The target is a VOC domain-containing protein from Actinomycetota, or possibly one domain of it: MEIKGIVWVGTATDRYDEAVAFFRDVLGLDVFHESPNLTVLRTGSGEWVEVFGPGHEHFGEFDRGPVVEFLVDDVPAARAELEARGVAFLHEDHSWNGYTWAHFRGPDGNIYGITSGPYRGGEAA

The starting binder is a nanobody: QVQLQESGGGLVQAGGSLRLSCAASGSIFGILMDGWYRQAPGKQREFVAISRFHYITYAGSVKGRFTISRDNAKNTVYLQMNSLEPEDTAVYYCNVANQLDEYWGQGTQVTVSA

Backbone model:
């Protein structure tokens, strides 16, 4: 498999308002969507940064540090290759609208992921 | 030029059901998020449901009653609304986004009578 880039970063925090303010006001990321305990921000090149607060139903799923998702061509194939090398995945592959993703723990205990789909990451800058 | 068109709104009695549809008139590359929002008269627009890449989220007031879904073959987003209450009366807007752009429908009226 080939790692083609990073397309998504997510962080769950009980310091939700402070984290959102940091990304929006200090880093200057563009706020794309906002709802209770969820803010979705974007970089200029289209990578998404998501912040989850304690009231969000998926808050506990990301229990440590920021989660980084790596772009691959084919998640099932990349998963099989990683599993053969001893990587333990946290759930079955998920898919939605041509996107596929899966999360695993790294040796540091943090959650990482692989994802595939019609991302704009292949468009020349 | 891409346009979103909602349909399926109307008048329904409390306890009834409606299914809203949202169809795109053109192609949107790499859709990452579908959403439904609503706005009642004299109130701010509020989040109802989003479905994206990693998860589905509902507003607390509709969780368990409403379901967002997508039919990829038809490129159509749905909102199934069950057990409707008068407080669900609003104009409902669909929203579809990719990495860089977002698109909004013009809205469809839902009216729930007691």
């Amino acid at each position: 498999m080939e790692i083609k880039g990073i397309v998504w970063v997510g962080t769950a925090t009980d310091r939700y308002d402070e984290a959102v303010a940091f990304f929006r006001d200090v880093l200057g990321l563009d706020v794309f969507h906002e709802s209770p305990n969820l803010t979705v921000l974007r970089t200029g090149s289209g990578e998404w940064v998501e912040v989850f607060g304690p009231g969000h139903e998926h808050f506990g799923e990301f229990d440590r540090g920021p989660v980084v998702e790596f772009l691959v061509d084919d998640v099932p194939a990349a998963r099989a290759e990683l599993e053969a090398r001893g990587v333990a995945f946290l759930h079955e592959d998920h898919s939605w609208n041509g996107y596929t993703w899966a999360h695993f723990r790294g040796p540091d205990g943090n959650i990482y992921g692989i994802t595939s789909g019609p991302y704009r990451g292949g468009e020349a800058a | 030029q891409v346009q979103l068109q909602e349909s399926g709104g109307g008048l329904v009695q409390a306890g009834g059901s409606l299914r809203l549809s949202c169809a795109a008139s053109g192609s949107i590359f790499g859709i990452l998020m579908d959403g439904w929002y609503r706005q009642a008269p004299g109130k701010q627009r509020e989040f109802v449901a989003i479905s994206r890449f990693h998860y589905i989220t509902y507003a607390g007031s509709v969780k368990g009653r409403f379901t967002i879904s997508r039919d990829n073959a038809k490129n159509t987003v749905y909102l199934q609304m069950n057990s409707l209450e008068p407080e669900d009366t609003a104009v409902y807007y669909c929203n579809v986004a990719n990495q860089l752009d977002e698109y909004w429908g013009q809205g469809t009226q839902v009216t729930v009578s007691a």

Residues are numbered sequentially along each chain, without an antibody numbering scheme. All structures and binding outcomes here are computed, and none has experimental support.

The site lies across the target's strands and adjoining loops. It is rich in aromatic residues, including Trp8, Phe32, His33, Trp48, Trp96, Tyr99, Trp101 and Tyr119, with charge supplied by Glu50, Arg42 and Arg120. The nanobody meets it with all three CDR loops and part of its framework. Each candidate carries mutations in the template, the best binder so far, and is compared with it.

Consider first His54 to Arg, Tyr55 to Ser and Ala97 to Glu, which together are predicted to worsen binding greatly. In the template, His54 hydrogen-bonds to the target's Glu69 and Trp101, Tyr55 to its Glu50, and Ala97 rests against its Phe32. The candidate has no reliable docked position. Removing two rings from CDR2 and placing a charge beside a phenyl ring could each contribute.

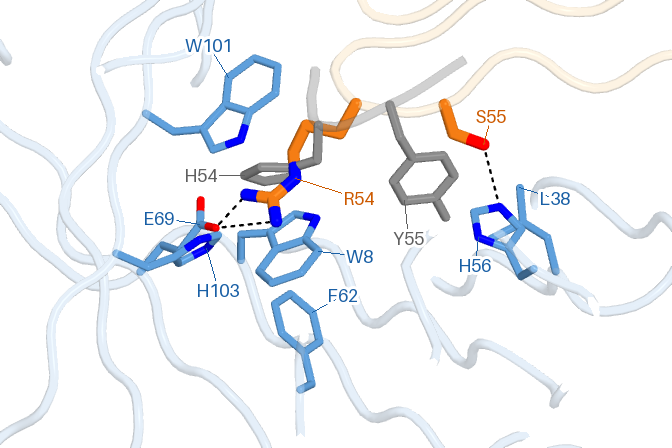
His54 to Arg and Tyr55 to Ser near the target's Trp8, His56, Glu69 and Trp101, with old side chains gray, new ones orange and target residues blue. Here and below, any dashes link polar atoms that lie close in one sampled model; the text counts only contacts that most of the models share.

When Leu32 to Asn, Arg52 to Asn and Gln99 to Ala are introduced, predicted binding is much weakened. Leu32 normally lies against the target's Trp48 and Tyr99, Arg52 forms a salt bridge with its Glu50, and Gln99 hydrogen-bonds to its backbone at Gly46 and Arg120. No convincing complex emerges, perhaps because nonpolar, ionic and hydrogen-bonding partners are withdrawn at once.

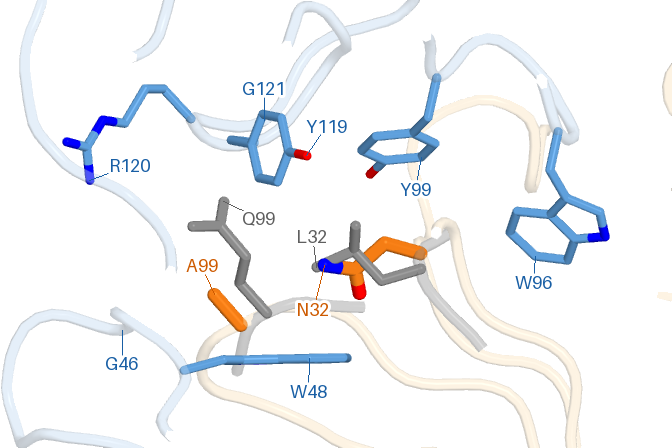
Gln99 to Ala and Leu32 to Asn near the target's Gly46, Trp48, Tyr99 and Arg120.

The mutant combining Phe53 to Leu, Asn98 to Gly and Gln99 to Tyr is expected to bind more avidly than the template, and replaces it. The binder's new Tyr99 gives up the glutamine's bonds to the target's Gly46 and Arg120, but hydrogen-bonds to the backbone of Val7 and packs against Val7, Glu47, Trp48 and Tyr119. A ring with a polar tip plausibly suits this mix of aromatic surface and accessible backbone. Leu53 keeps the target's Trp101 and exchanges Trp8 and Tyr99 for Trp96, while position 98 remains marginal. The binder also shifts, losing hydrogen bonds from Ser51 and His54, so no single mutation can be credited.

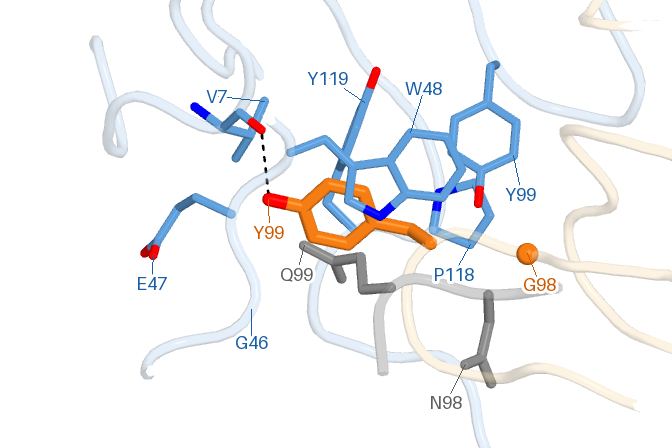
Gln99 to Tyr and Asn98 to Gly beside the target's Val7, Glu47, Trp48 and Tyr119.

Next come Tyr55 to Phe and Gly98 to Thr, which leave predicted binding about the same. Phe55 forfeits the tyrosine's hydrogen bonds to the target's Glu57 and His58, yet still lies against both and His56. Thr98, like glycine, only grazes the target. The hydroxyl at 55 therefore seems dispensable in this setting. The template is kept.

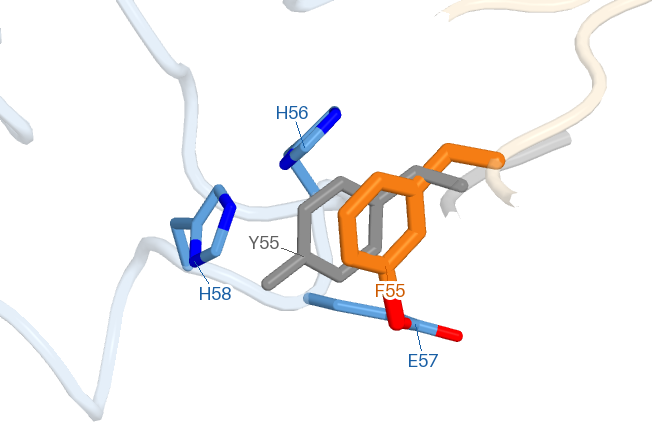
Tyr55 to Phe beside the target's His56, Glu57 and His58.

When Leu53 to Phe and Tyr99 to His enter the template, modelled binding falls sharply. The candidate cannot be placed with confidence. Histidine is shorter than tyrosine and may not reach the backbone of the target's Val7. Phe53 was accommodated in the starting design, which makes His99 the likelier cause, although phenylalanine may fit the shifted arrangement less well.

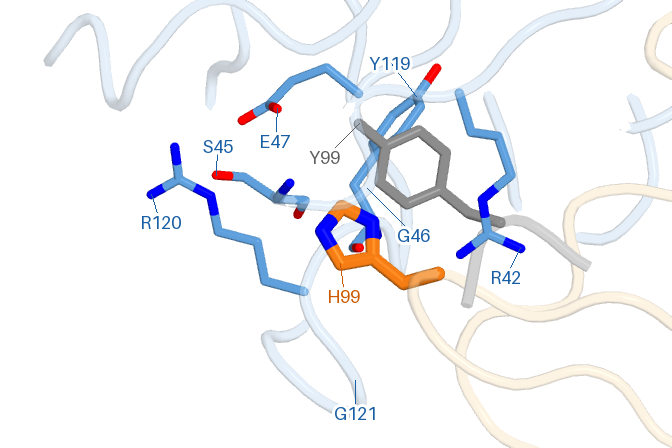
Tyr99 to His near the target's Arg42, Gly46, Glu47 and Tyr119.

The mutant with Met33 to Leu and Gly98 to Ala is predicted to bind far more avidly, and becomes the template. Met33 packed against the target's Phe32 and His33, whereas Leu33 only brushes His33 and Val40. Ala98 is as peripheral as the glycine. Elsewhere, the binder's Tyr55 trades the target's Glu57 for Leu38, its Leu100 gains Tyr119, and its Asn72 loses a hydrogen bond to Asn97. These contacts do not explain so large a gain. Both new residues are less flexible than the old ones and might steady the loops.

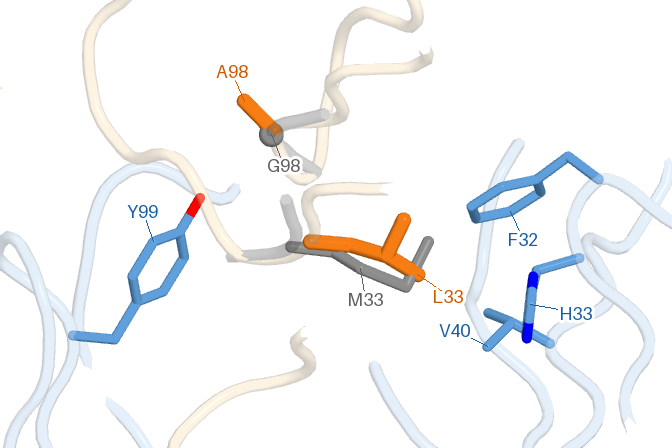
Met33 to Leu and Gly98 to Ala near the target's Phe32, His33, Val40 and Tyr99.

Consider Gly30 to Pro with His54 to Arg, a pairing computed to worsen binding severely. In the template, the backbone of Gly30 hydrogen-bonds to the target's Tyr99, and His54 rests on its Trp96. No dependable complex is found. Proline restricts the backbone and lacks an amide hydrogen, so it may disturb CDR1, while arginine replaces a compact ring with a long, charged chain.

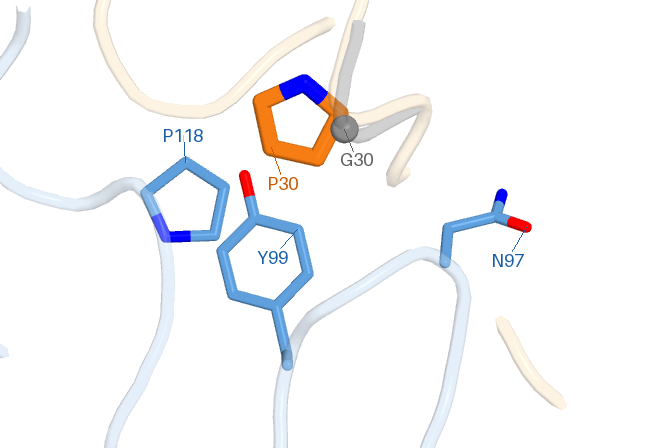
Gly30 to Pro, laid onto the template's pose, near the target's Asn97, Tyr99 and Pro118.

When Leu33 to Arg and Leu53 to Ile are introduced, the predicted interaction is greatly weakened, and docking is uncertain. Arginine would bring bulk and charge to the space by the target's His33 and Val40, where the uncharged methionine and leucine both fit. Isoleucine branches nearer the backbone than leucine and may sit poorly against the target's Trp96 and Trp101.

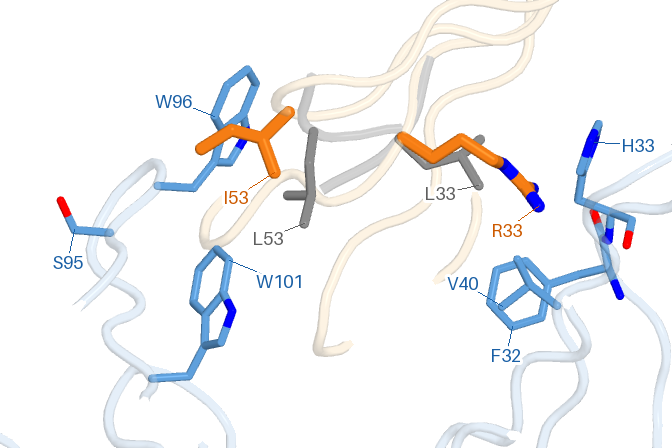
Leu53 to Ile and Leu33 to Arg, laid onto the template's pose, near the target's His33, Val40, Trp96 and Trp101.

The mutant carrying Ala98 to Gly, Tyr99 to Asp and Glu102 to Ile is expected to bind far less avidly. Asp99 contacts the target's Tyr119 and Arg120 and bonds to the latter's backbone, but abandons Val7, Trp48 and Tyr99. Ile102 keeps the target's Phe32 and adds Arg42, and Gly98 stays marginal. The binder also loses the bond from Ile31 to the target's Trp96. A small acid seems a poor substitute for a ring on this aromatic patch, though the return to glycine may also cost something.

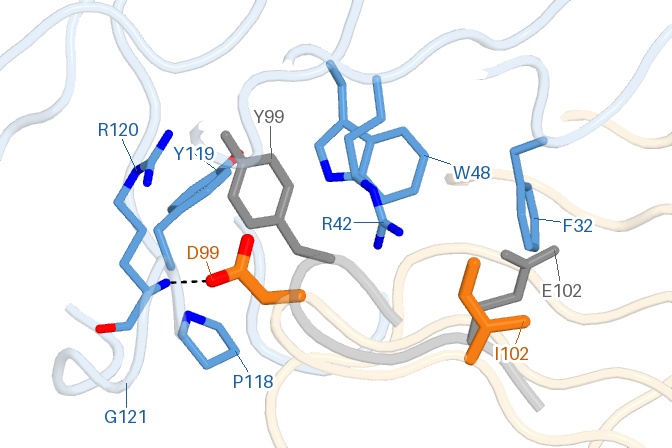
Tyr99 to Asp and Glu102 to Ile near the target's Phe32, Arg42, Tyr119 and Arg120.

Take Phe29 to Met and Ile50 to His, which lower predicted affinity substantially. Met29 makes no lasting contact where phenylalanine lay on the target's Pro118. His50 hydrogen-bonds to the target's Ser35 and touches Leu38, but leaves His33, as does the binder's Phe47. The new polar contact apparently fails to repay the lost packing.

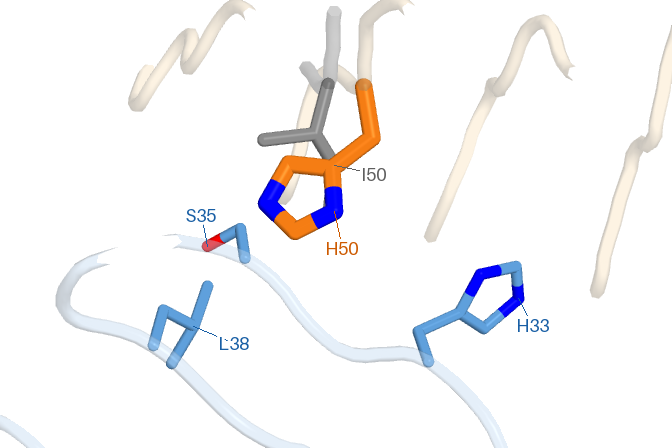
Ile50 to His among the target's His33, Ser35 and Leu38.

With Phe29 to Leu, Arg52 to Asn and Leu100 to His in the template, computed binding is much weaker. Asn52 still hydrogen-bonds to the target's Glu50, but lacks the charge for a salt bridge and no longer lies along Leu38 and Trp48. Leu29 scarcely reaches the target's Pro118, and His100 leaves its Tyr119 and Arg120. The binder shifts, gaining a few CDR2 contacts while its Tyr99 loses the bond to the target's Val7. The cost is probably shared.

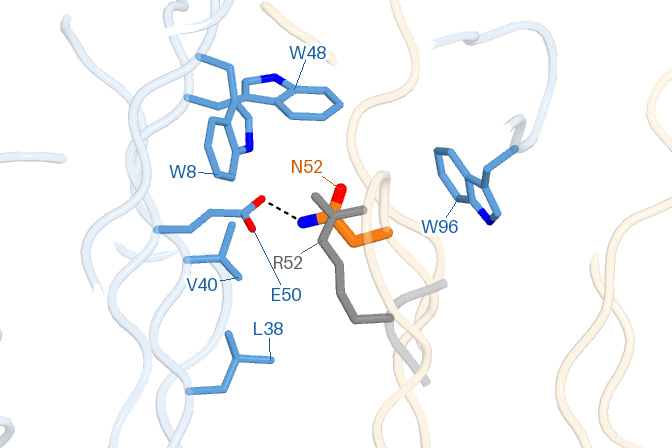
Arg52 to Asn near the target's Leu38, Trp48 and Glu50.

The Ile31 to Leu and Tyr99 to Asn mutant is predicted to bind far less avidly than the template. It finds no trustworthy orientation. Ile31 bonds to the target's Trp96 and Asn97 through its backbone, which leucine could in principle preserve. Asparagine cannot reproduce the tyrosine's reach or flat surface, and is the more natural suspect.

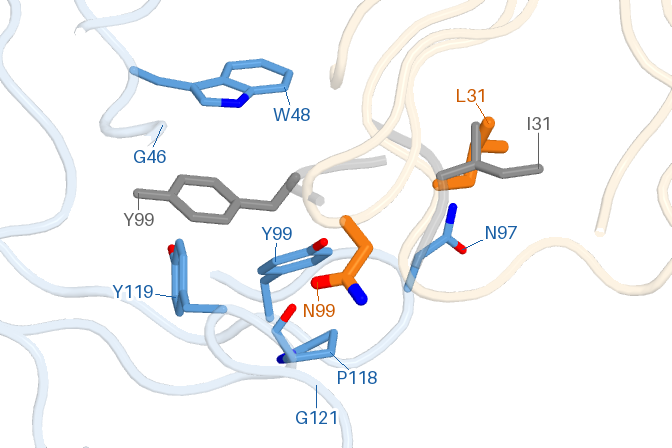
Tyr99 to Asn and Ile31 to Leu, laid onto the template's pose, near the target's Trp48, Asn97, Tyr99 and Tyr119.

Consider Ile31 to Leu, Arg52 to Thr and His54 to Arg, which are expected to impair binding heavily. The complex is again poorly defined. Threonine is too short and neutral to replace the salt bridge with the target's Glu50, and an arginine two positions along, by its Trp96, does not appear to compensate.

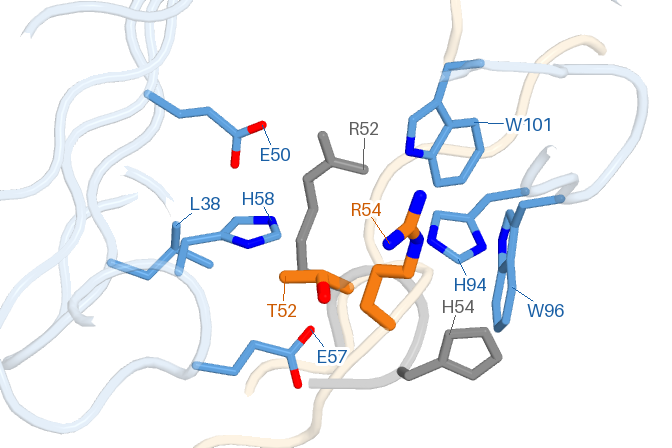
His54 to Arg and Arg52 to Thr, laid onto the template's pose, near the target's Leu38, Glu50 and Trp96.

When Leu32 to Tyr, Arg52 to Thr and Ala98 to Gly are introduced, modelled binding is greatly reduced, with no credible docking. Beyond removing the charge that pairs with the target's Glu50, this candidate puts a large ring where leucine fits against its Trp48 and Tyr99. Crowding there is possible but unproven.

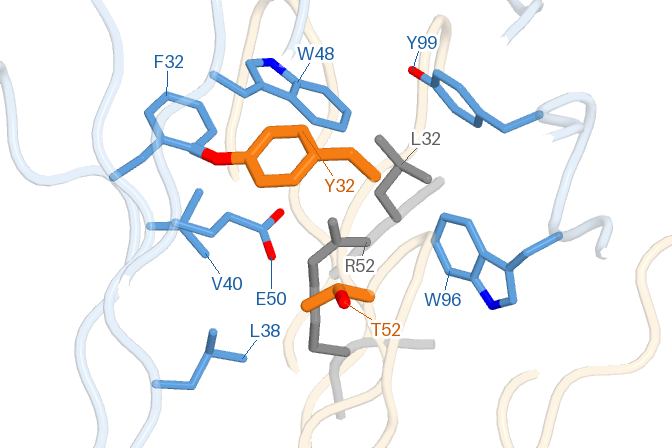
Leu32 to Tyr and Arg52 to Thr near the target's Trp48, Glu50 and Tyr99.

The mutant with Leu32 to Val, Leu53 to Val and His54 to Arg is expected to bind much less avidly. Its placement is unresolved. The shorter valines may fall short of the target's Trp48 and Tyr99 on one side and Trp96 and Trp101 on the other. Arg54 confounds that reading, since every candidate containing it has failed to dock convincingly.

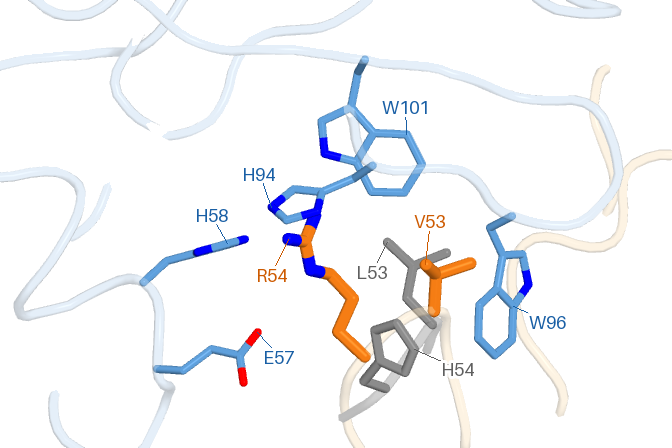
Leu53 to Val and His54 to Arg, laid onto the template's pose, near the target's Trp96 and Trp101.

Consider Phe29 to Tyr, Tyr99 to Phe and Glu102 to Gln, which worsen predicted binding greatly. Tyr29 still rests on the target's Pro118, and Gln102 keeps its Phe32 while adding a bond to that residue's backbone. Phe99 packs against the target's Val7, Trp48 and Tyr119, but has no hydroxyl to offer the Val7 backbone. The binder shifts, and its Ile31, Phe47 and Tyr55 lose their respective contacts with the target's Trp96, His33 and Leu38. The missing hydroxyl may help fix the binder's position, although it is not tested alone.

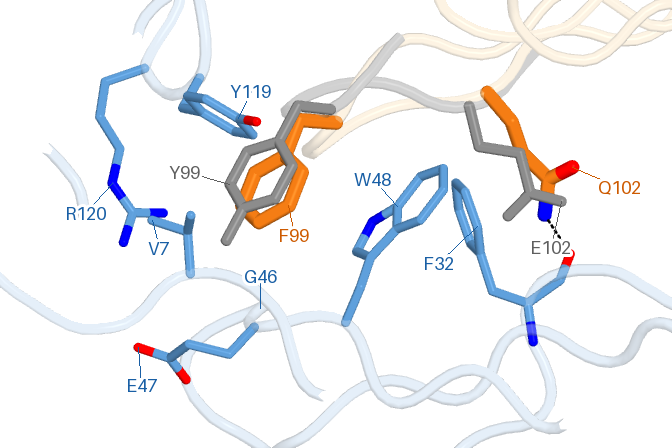
Tyr99 to Phe and Glu102 to Gln near the target's Val7, Phe32, Trp48 and Tyr119.

The best design overall carries Met33 to Leu, Phe53 to Leu, Asn98 to Ala and Gln99 to Tyr. Its interface is modelled with confidence, and it is predicted to bind far better than the starting nanobody: QVQLQESGGGLVQAGGSLRLSCAASGSIFGILLDGWYRQAPGKQREFVAISRLHYITYAGSVKGRFTISRDNAKNTVYLQMNSLEPEDTAVYYCNVAAYLDEYWGQGTQVTVSA

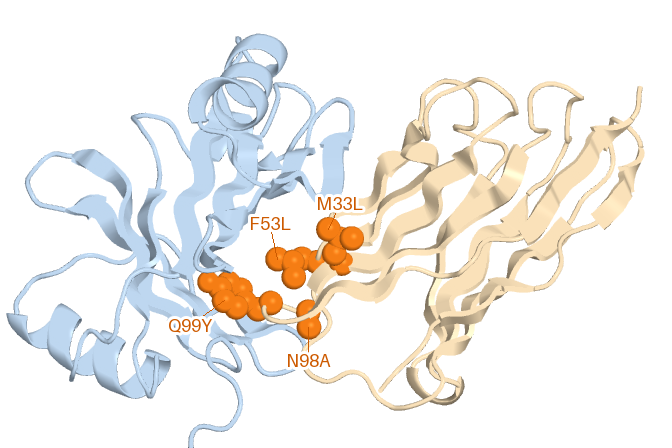
The final complex, with the target pale blue, the binder pale orange and side chains that differ from the start as orange spheres.

The predictions favor a binder that covers this target's aromatic surface with well-fitted side chains and a few precise polar contacts. At binder position 99 they favor tyrosine, with its ring against the target's Trp48 and Tyr119 and a hydrogen bond to the Val7 backbone. At 52 they favor arginine, paired with the target's Glu50. Leucines at 32, 53 and 100 cover, respectively, the target's Trp48 and Tyr99, Trp96 and Trp101, and Tyr119 and Arg120. A ring at 29 meets the target's Pro118, Ile50 meets its His33, and the backbone of Gly30 and Ile31 supplies further hydrogen bonds. Leu33 and Ala98 are favored as a pair despite little direct contact, while position 55 appears to accept either tyrosine or phenylalanine.

The predictions disfavor replacing the binder's Tyr99 or Arg52, placing arginine at 33 or 54 or proline at 30, and reshaping the leucines at 32 and 53. Because every candidate combines mutations, the warnings that recur, at positions 52, 54 and 99, carry the most weight.